The target is a bacterial ASCH domain-containing protein.

Target sequence: MKCYPLEIYQAPLNAILTGLKKVEIRTNNSYESIAYDQLKKGDRIAFQVISGPPFVGLDVIKPDALTVEVTEVRHYPDPKALLEGEGMEVLSNLCETLEEGVELLYSFHEYKEMIPKHGIFAIAIKPLNNDSITA

Starting binder sequence: NEEDEKIAEELYELFEKLAESVSKKEFNKLIDEIEELIDKIEDKELREKMLIIYKRMKELMLQ

The predicted pose of the binder on its target:
């Protein structure tokens, strides 16, 4: 079992905590140390809440904000297959059509180049201990 | 150049607003404004830098 640190903004973290967001969508890239194609059930993700723009000027404001367990890693050949398998809610219902969702996923940094090489992953997650809201 | 520097300052302000956006309508309006400003940048290295930042923010905010 491995534990990987990842960055997140507060709003998506809140969606995880409330159960609205159950899946992370990722592909391999050149700037993160995690190889998503090696991620497996039982691994953990330790989210750090950031502020500011990525790559420049960002600040970690909550270094130990939430740890989640990876409950499944579903591998798809492309964004169309992912959205057909997962449903449009994995993009927070911001896209009305499948075509909009496909275009959005290809618009993320490096996705257009990396998806043909690695595919794209739907990473199912579950909060551990559910104590991010301190009693 | 001076105009590119002004655009970059506006973009950083819009990135901050994008990270704090709470509605679909505000988010989409900010997306449109950011894309328009990036297209106006003359210096290719600066334009590419802003595009990279923007595309990563979209990934982190939208999934």
């Amino acid at each position: 079992m491995k534990c990987y640190p990842l960055e997140i903004y507060q709003a998506p973290l809140n969606a995880i905590l409330t159960g609205l967001k159950k899946v992370e969508i990722r592909t391999n890239n050149s700037y993160e140390s995690i190889a998503y194609d090696q991620l497996k059930k039982g691994d953990r993700i330790a989210f750090q809440v950031i502020s500011g723009p990525p790559f420049v000027g960002l600040d970690v404001i909550k270094p130990d904000a939430l740890t989640v367990e990876v409950t499944e890693v579903r591998h798809y050949p492309d964004p169309k297959a992912l959205l057909e398998g997962e449903g449009m809610e994995v993009l927070s219902n911001l896209c009305e059509t499948l075509e909009e969702g496909v275009e959005l996923l290809y618009s993320f940094h490096e996705y257009k180049e990396m998806i043909p090489k690695h595919g794209i992953f739907a990473i199912a997650i579950k909060p551990l201990n559910n104590d991010s809201i301190t009693a | 150049n001076e105009e590119d520097e002004k655009i970059a300052e506006e973009l950083y302000e819009l990135f901050e607003k994008l990270a704090e956006s709470v509605s679909k309508k505000e988010f989409n309006k900010l997306i449109d404004e950011i894309e328009e400003l990036i297209d106006k940048i003359e210096d290719k290295e600066l334009r590419e830098k802003m595009l990279i930042i923007y595309k990563r923010m979209k990934e982190l905010m939208l999934q």

All structures and binding effects here are a model's predictions, plausible but never measured.

Under N1P, predicted affinity for the target went up. Neither asparagine nor proline made steady target contact at the binder's N-terminus, so the contacts did not explain the gain. The mutation was kept.

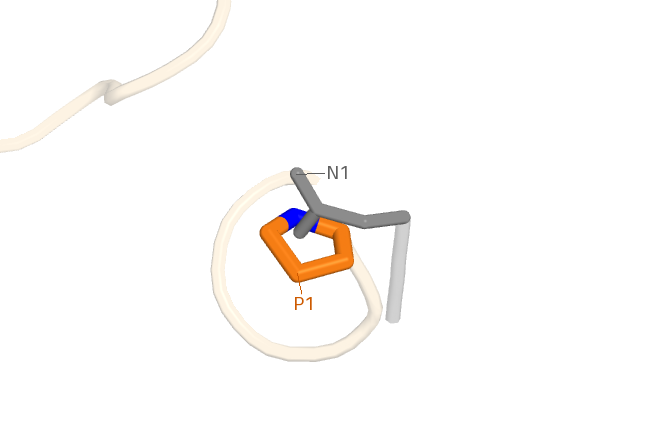
N1P, with the old side chain gray and the new one orange; target residues, blue in close-ups, are too distant to be drawn here. Throughout, dashed lines are the polar contacts of just the one model drawn; the text counts only contacts that most of the models share.

Following E59G, in the binder's third helix, the complex showed improved binding in the model. Glu59 had hydrogen-bonded to the target's Tyr31 and Tyr111 and rested against Phe108, whereas glycine only grazed Phe108. Nearby, binder Leu60 gained contact with target Glu7 and Ile50. Fitting a charged side chain among those aromatic rings may have cost more than its hydrogen bonds repaid. Gly59 was carried forward.

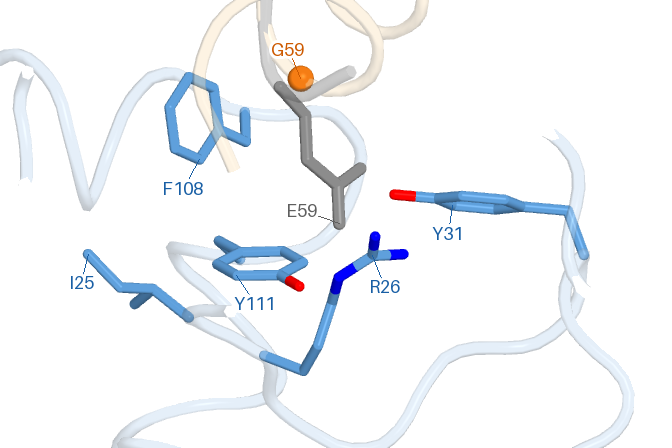
E59G, with target Tyr31, Phe108 and Tyr111.

The I52T variant was predicted to bind about as well as the best design so far. Threonine met the same target residues as isoleucine, Phe55 and His109, suggesting that this third-helix site tolerated a smaller, more polar side chain. Ile52 stayed.

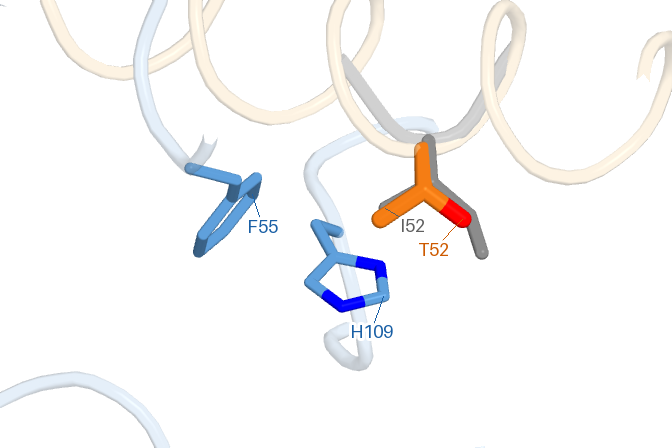
I52T, with target Phe55 and His109.

Next came A19E, in the first helix, and computed binding was enhanced by it. Alanine had touched only the target's Tyr9. Glutamate kept that contact and hydrogen-bonded to target Ser51 and the backbone of Gly52, probably because it had both the reach and the acceptor atoms that alanine lacked. It was adopted.

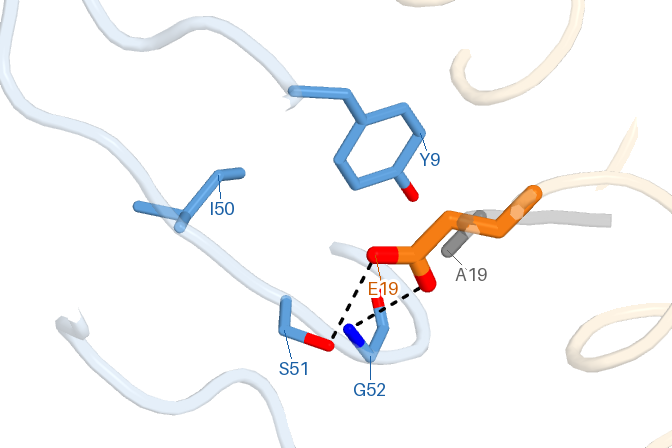
A19E, with target Tyr9, Ser51 and Gly52.

Under E19L+K24Y, predicted affinity fell sharply. Leu19 still lay against target Tyr9 but could not make glutamate's hydrogen bonds. In the second helix, Tyr24 stayed beside target Leu94 and traded lysine's hydrogen bond to the Asn93 backbone for one to the Ser92 backbone. Either mutation could have been responsible, and both were dropped.

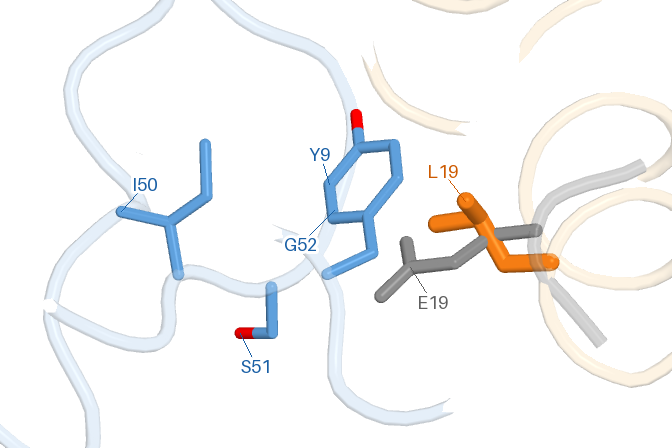
E19L, with target Tyr9, Ser51 and Gly52.

Following R56G, the modelled complex showed severely impaired binding. From the third helix, Arg56 had formed a salt bridge with target Glu32 and stretched along Tyr31, Pro54 and Phe55. Glycine left only glancing contacts. Those losses apparently outweighed any relief from removing a positive charge near the target's Arg26, and Arg56 was retained.

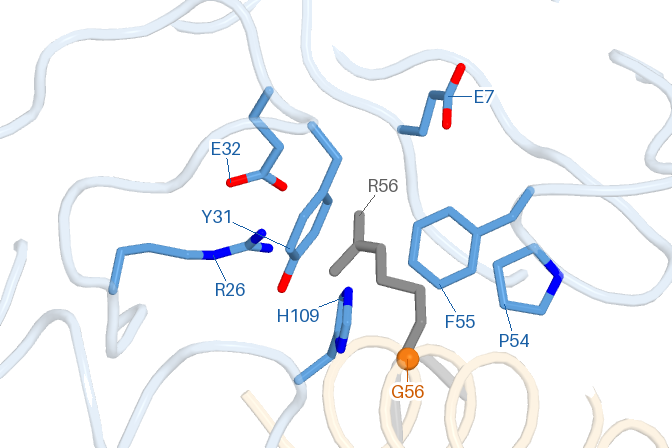
R56G, with target Arg26, Tyr31, Glu32, Pro54 and Phe55.

The I53T variant was expected to bind less avidly than the best design so far. Ile53, in the third helix, had sat against target Pro54 and Val56, while threonine touched Pro53 and Pro54. A hydroxyl group was probably a poor match for this nonpolar loop, so isoleucine remained.

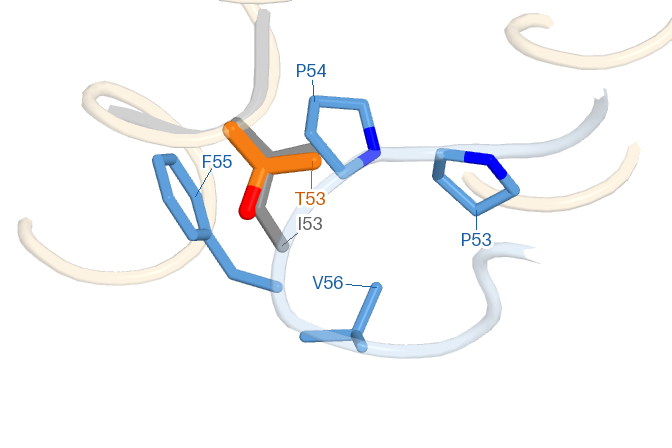
I53T, with target Pro53, Pro54 and Val56.

Q63G changed the binder's C-terminal residue, and predicted binding was diminished by it. The main-chain hydrogen bonds to target Lys21 and Ile25 survived. Gone were the side chain's hydrogen bonds to the target's Ile25 backbone and Tyr111, and its contacts with Arg26 and Phe108. Glutamine seemed to add a grip of its own, and it was kept.

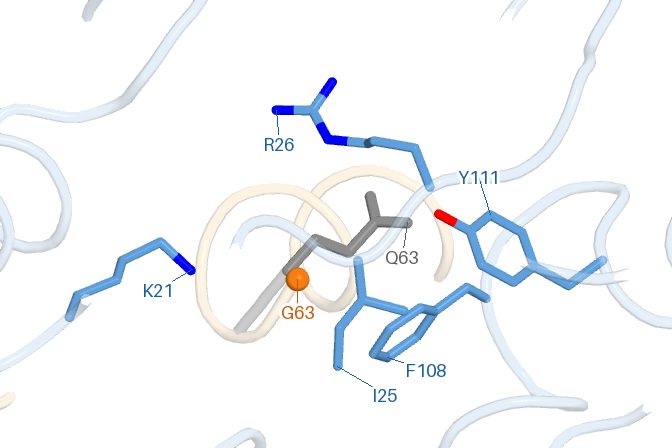
Q63G, with target Lys21, Ile25 and Tyr111.

Under L62F+Q63G, computed affinity went down. Leu62, at the end of the third helix, had nestled among target Leu94, Leu104 and Phe108, but phenylalanine reached only Leu94. Gly63 again held only backbone hydrogen bonds. Since Q63G had been unfavorable alone, the drop could not be pinned on phenylalanine. Neither mutation was kept.

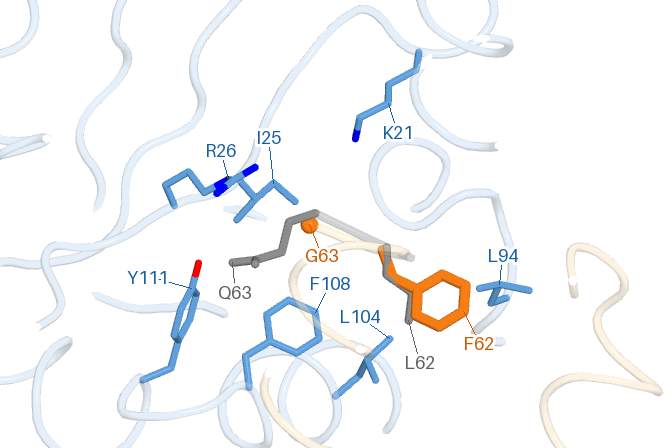
L62F+Q63G, with target Ile25, Leu94, Leu104 and Phe108.

Following K55E+G59D, both in the third helix, the complex showed weaker predicted binding. Lys55 had simply leaned on target His109, whereas glutamate hydrogen-bonded to it and touched Phe108. Asp59 added a hydrogen bond to target Tyr111. However, binder Gln63 lost its hydrogen bonds to target Ile25, so the new contacts may have come at the expense of better ones. The pair was set aside.

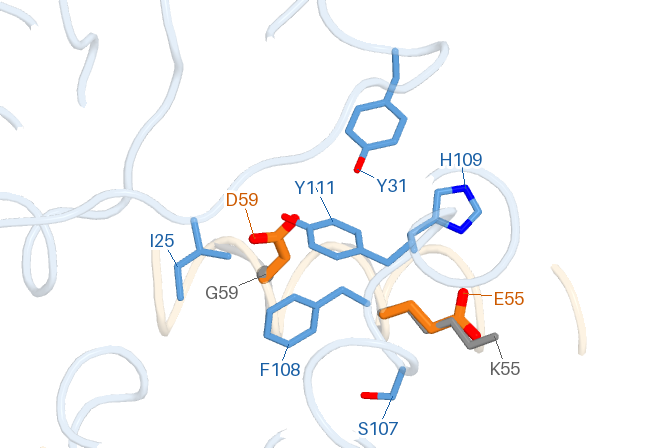
K55E+G59D, with target Phe108, His109 and Tyr111.

The K55R variant was predicted to bind about as avidly as the best design so far. Arginine preserved both the positive charge and the contact with target His109, and added nothing new. Lys55 stayed.

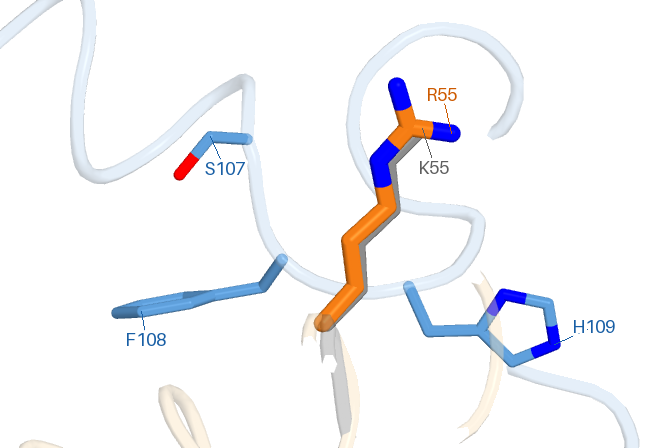
K55R, with target Ser107, Phe108 and His109.

Next was Y12F+G59Q, which greatly diminished modelled binding. In the first helix, Phe12 kept tyrosine's contacts with target Pro53 and Val56. Gln59 hydrogen-bonded to target Tyr31 and the His109 backbone and pressed against Phe108, while binder Lys58 and Gln63 lost touch with that ring. Glutamine may have crowded its neighbors, though the missing tyrosine hydroxyl could also have mattered. Both mutations were discarded.

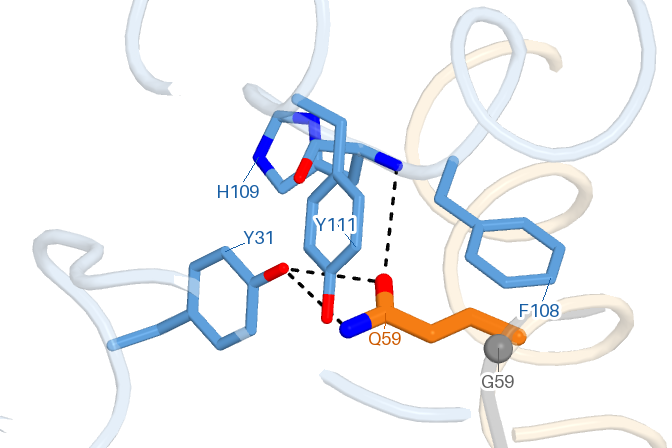
G59Q, with target Tyr31, Phe108, His109 and Tyr111.

Under I53V+L62Y, predicted affinity held steady. Valine, still nonpolar, kept isoleucine's contacts with target Pro54 and Val56 and added Pro53. Tyr62 retained target Leu94 but lost Leu104 and Phe108. The mutations may each have been neutral or may have cancelled out, and neither was carried forward.

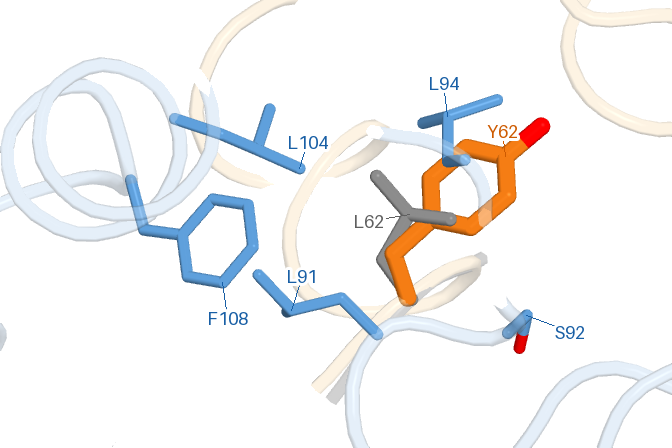
L62Y, with target Leu94, Leu104 and Phe108.

Following M57I, the complex showed far poorer computed binding. Met57, in the third helix, had bridged target Tyr9 and Pro54, while isoleucine touched only Pro54. Binder Glu19 also lost its hydrogen bond to target Ser51. Isoleucine branches close to the backbone, a shape that may have fitted badly here. Met57 was retained.

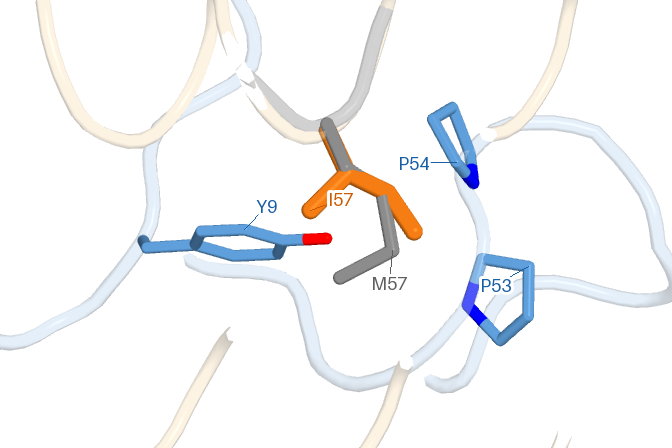
M57I, with target Tyr9, Pro53 and Pro54.

The K24Y+Q63W variant was expected to bind much less avidly than the best design so far. Tyr24 kept contact with target Leu94 but lost the hydrogen bond to Asn93. Trp63 gave up all of glutamine's contacts and settled against target Pro12, Ala15 and Ser92, while binder Ile53 came away from target Pro54 and Val56. The bulky indole may have forced a shift, but its effect was not isolated. Both mutations were rejected.

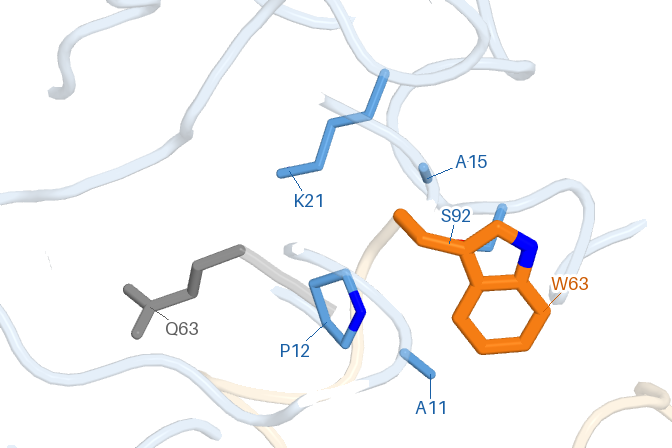
Q63W, with the old binder laid onto the new pose near target Pro12, Ala15 and Ser92.

N28K+I31M altered the second helix and enhanced predicted binding. Asn28 had only brushed target Leu94. Lysine lay against it, hydrogen-bonded to its backbone and formed a salt bridge with target Glu100. Met31 lightly touched target Leu94 and Leu104, where isoleucine had made no steady contact. Lysine's contacts were more extensive, but neither mutation was tried alone. Both joined the best design so far.

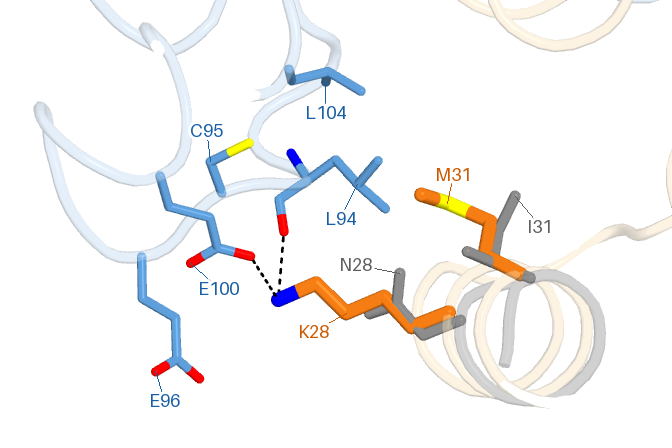
N28K+I31M, with target Leu94, Glu100 and Leu104.

Under M57L, computed affinity was essentially unchanged. Leucine, unlike isoleucine, preserved methionine's contacts with both target Tyr9 and Pro54, supporting the idea that shape mattered here alongside hydrophobicity. Met57 stayed.

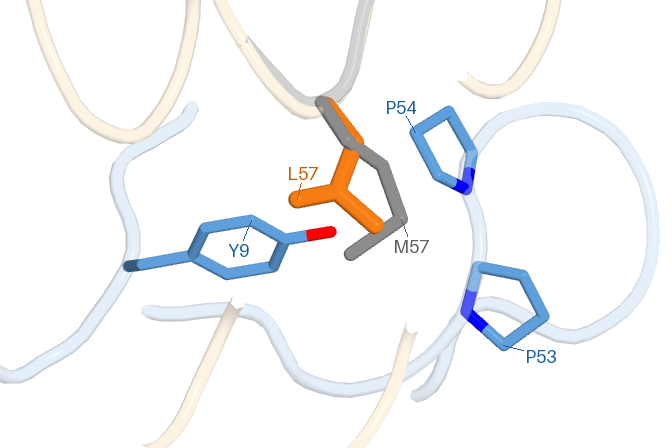
M57L, with target Tyr9, Pro53 and Pro54.

Following D32A+G59Q, the modelled complex showed impaired binding. Position 32, in the second helix, made no steady target contact before or after. Gln59 again hydrogen-bonded to target Tyr31 and His109, while binder Gln63 lost a hydrogen bond to target Ile25 and its contact with Phe108. This was consistent with crowding from position 59, although an effect of D32A could not be excluded. Neither was kept.

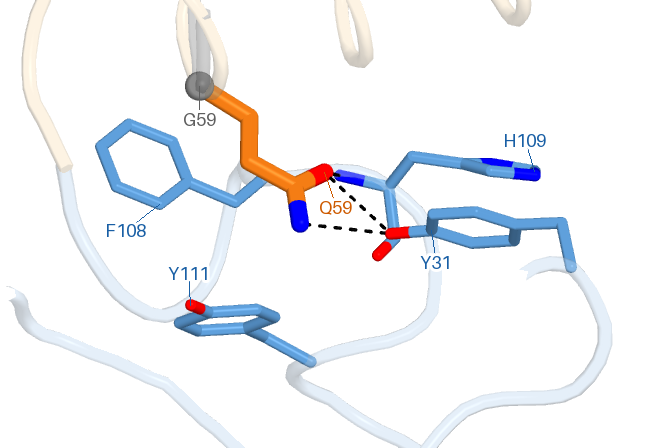
G59Q, with target Tyr31, Phe108, His109 and Tyr111.

The best design overall carried N1P+A19E+N28K+I31M+E59G. It was predicted to bind far better than the starting binder, and its interface was modelled with confidence.

Final binder sequence: PEEDEKIAEELYELFEKLEESVSKKEFKKLMDEIEELIDKIEDKELREKMLIIYKRMKGLMLQ

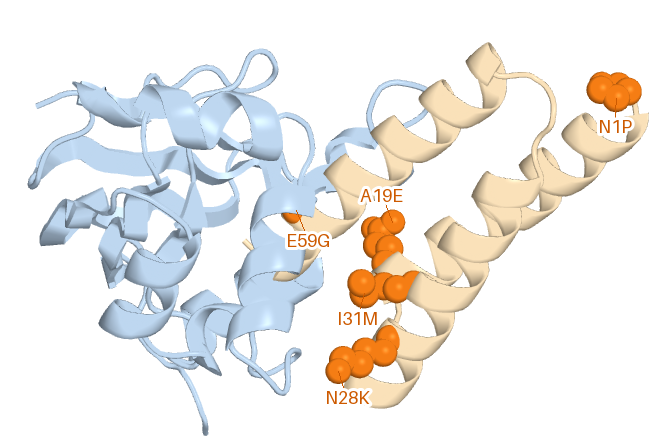
The final complex, with the target pale blue, the binder pale orange and the side chains that differ from the start as orange spheres.

For this target, the predictions favor a binder whose third helix carries most of the interface. That means arginine at 56 to pair with target Glu32, a nonpolar residue at 53 against target Pro54 and Val56, and methionine or leucine at 57 to span target Tyr9 and Pro54. Glycine is preferred at 59, perhaps because it leaves room for binder Gln63 to hydrogen-bond to target Ile25 and Tyr111. Binder positions 52 and 55 are more forgiving, accepting threonine and arginine respectively.

On the other helices, the predictions favor long polar side chains that reach the target's backbone: glutamate at 19 for target Ser51 and Gly52, and lysine at 28, tested together with methionine at 31, for target Leu94 and Glu100. They argue against glycine at binder positions 56 or 63, threonine at 53 and isoleucine at 57. Tyrosine at 24, tryptophan at 63 and aspartate or glutamine at 59 also look best avoided, though each was tried only alongside another mutation.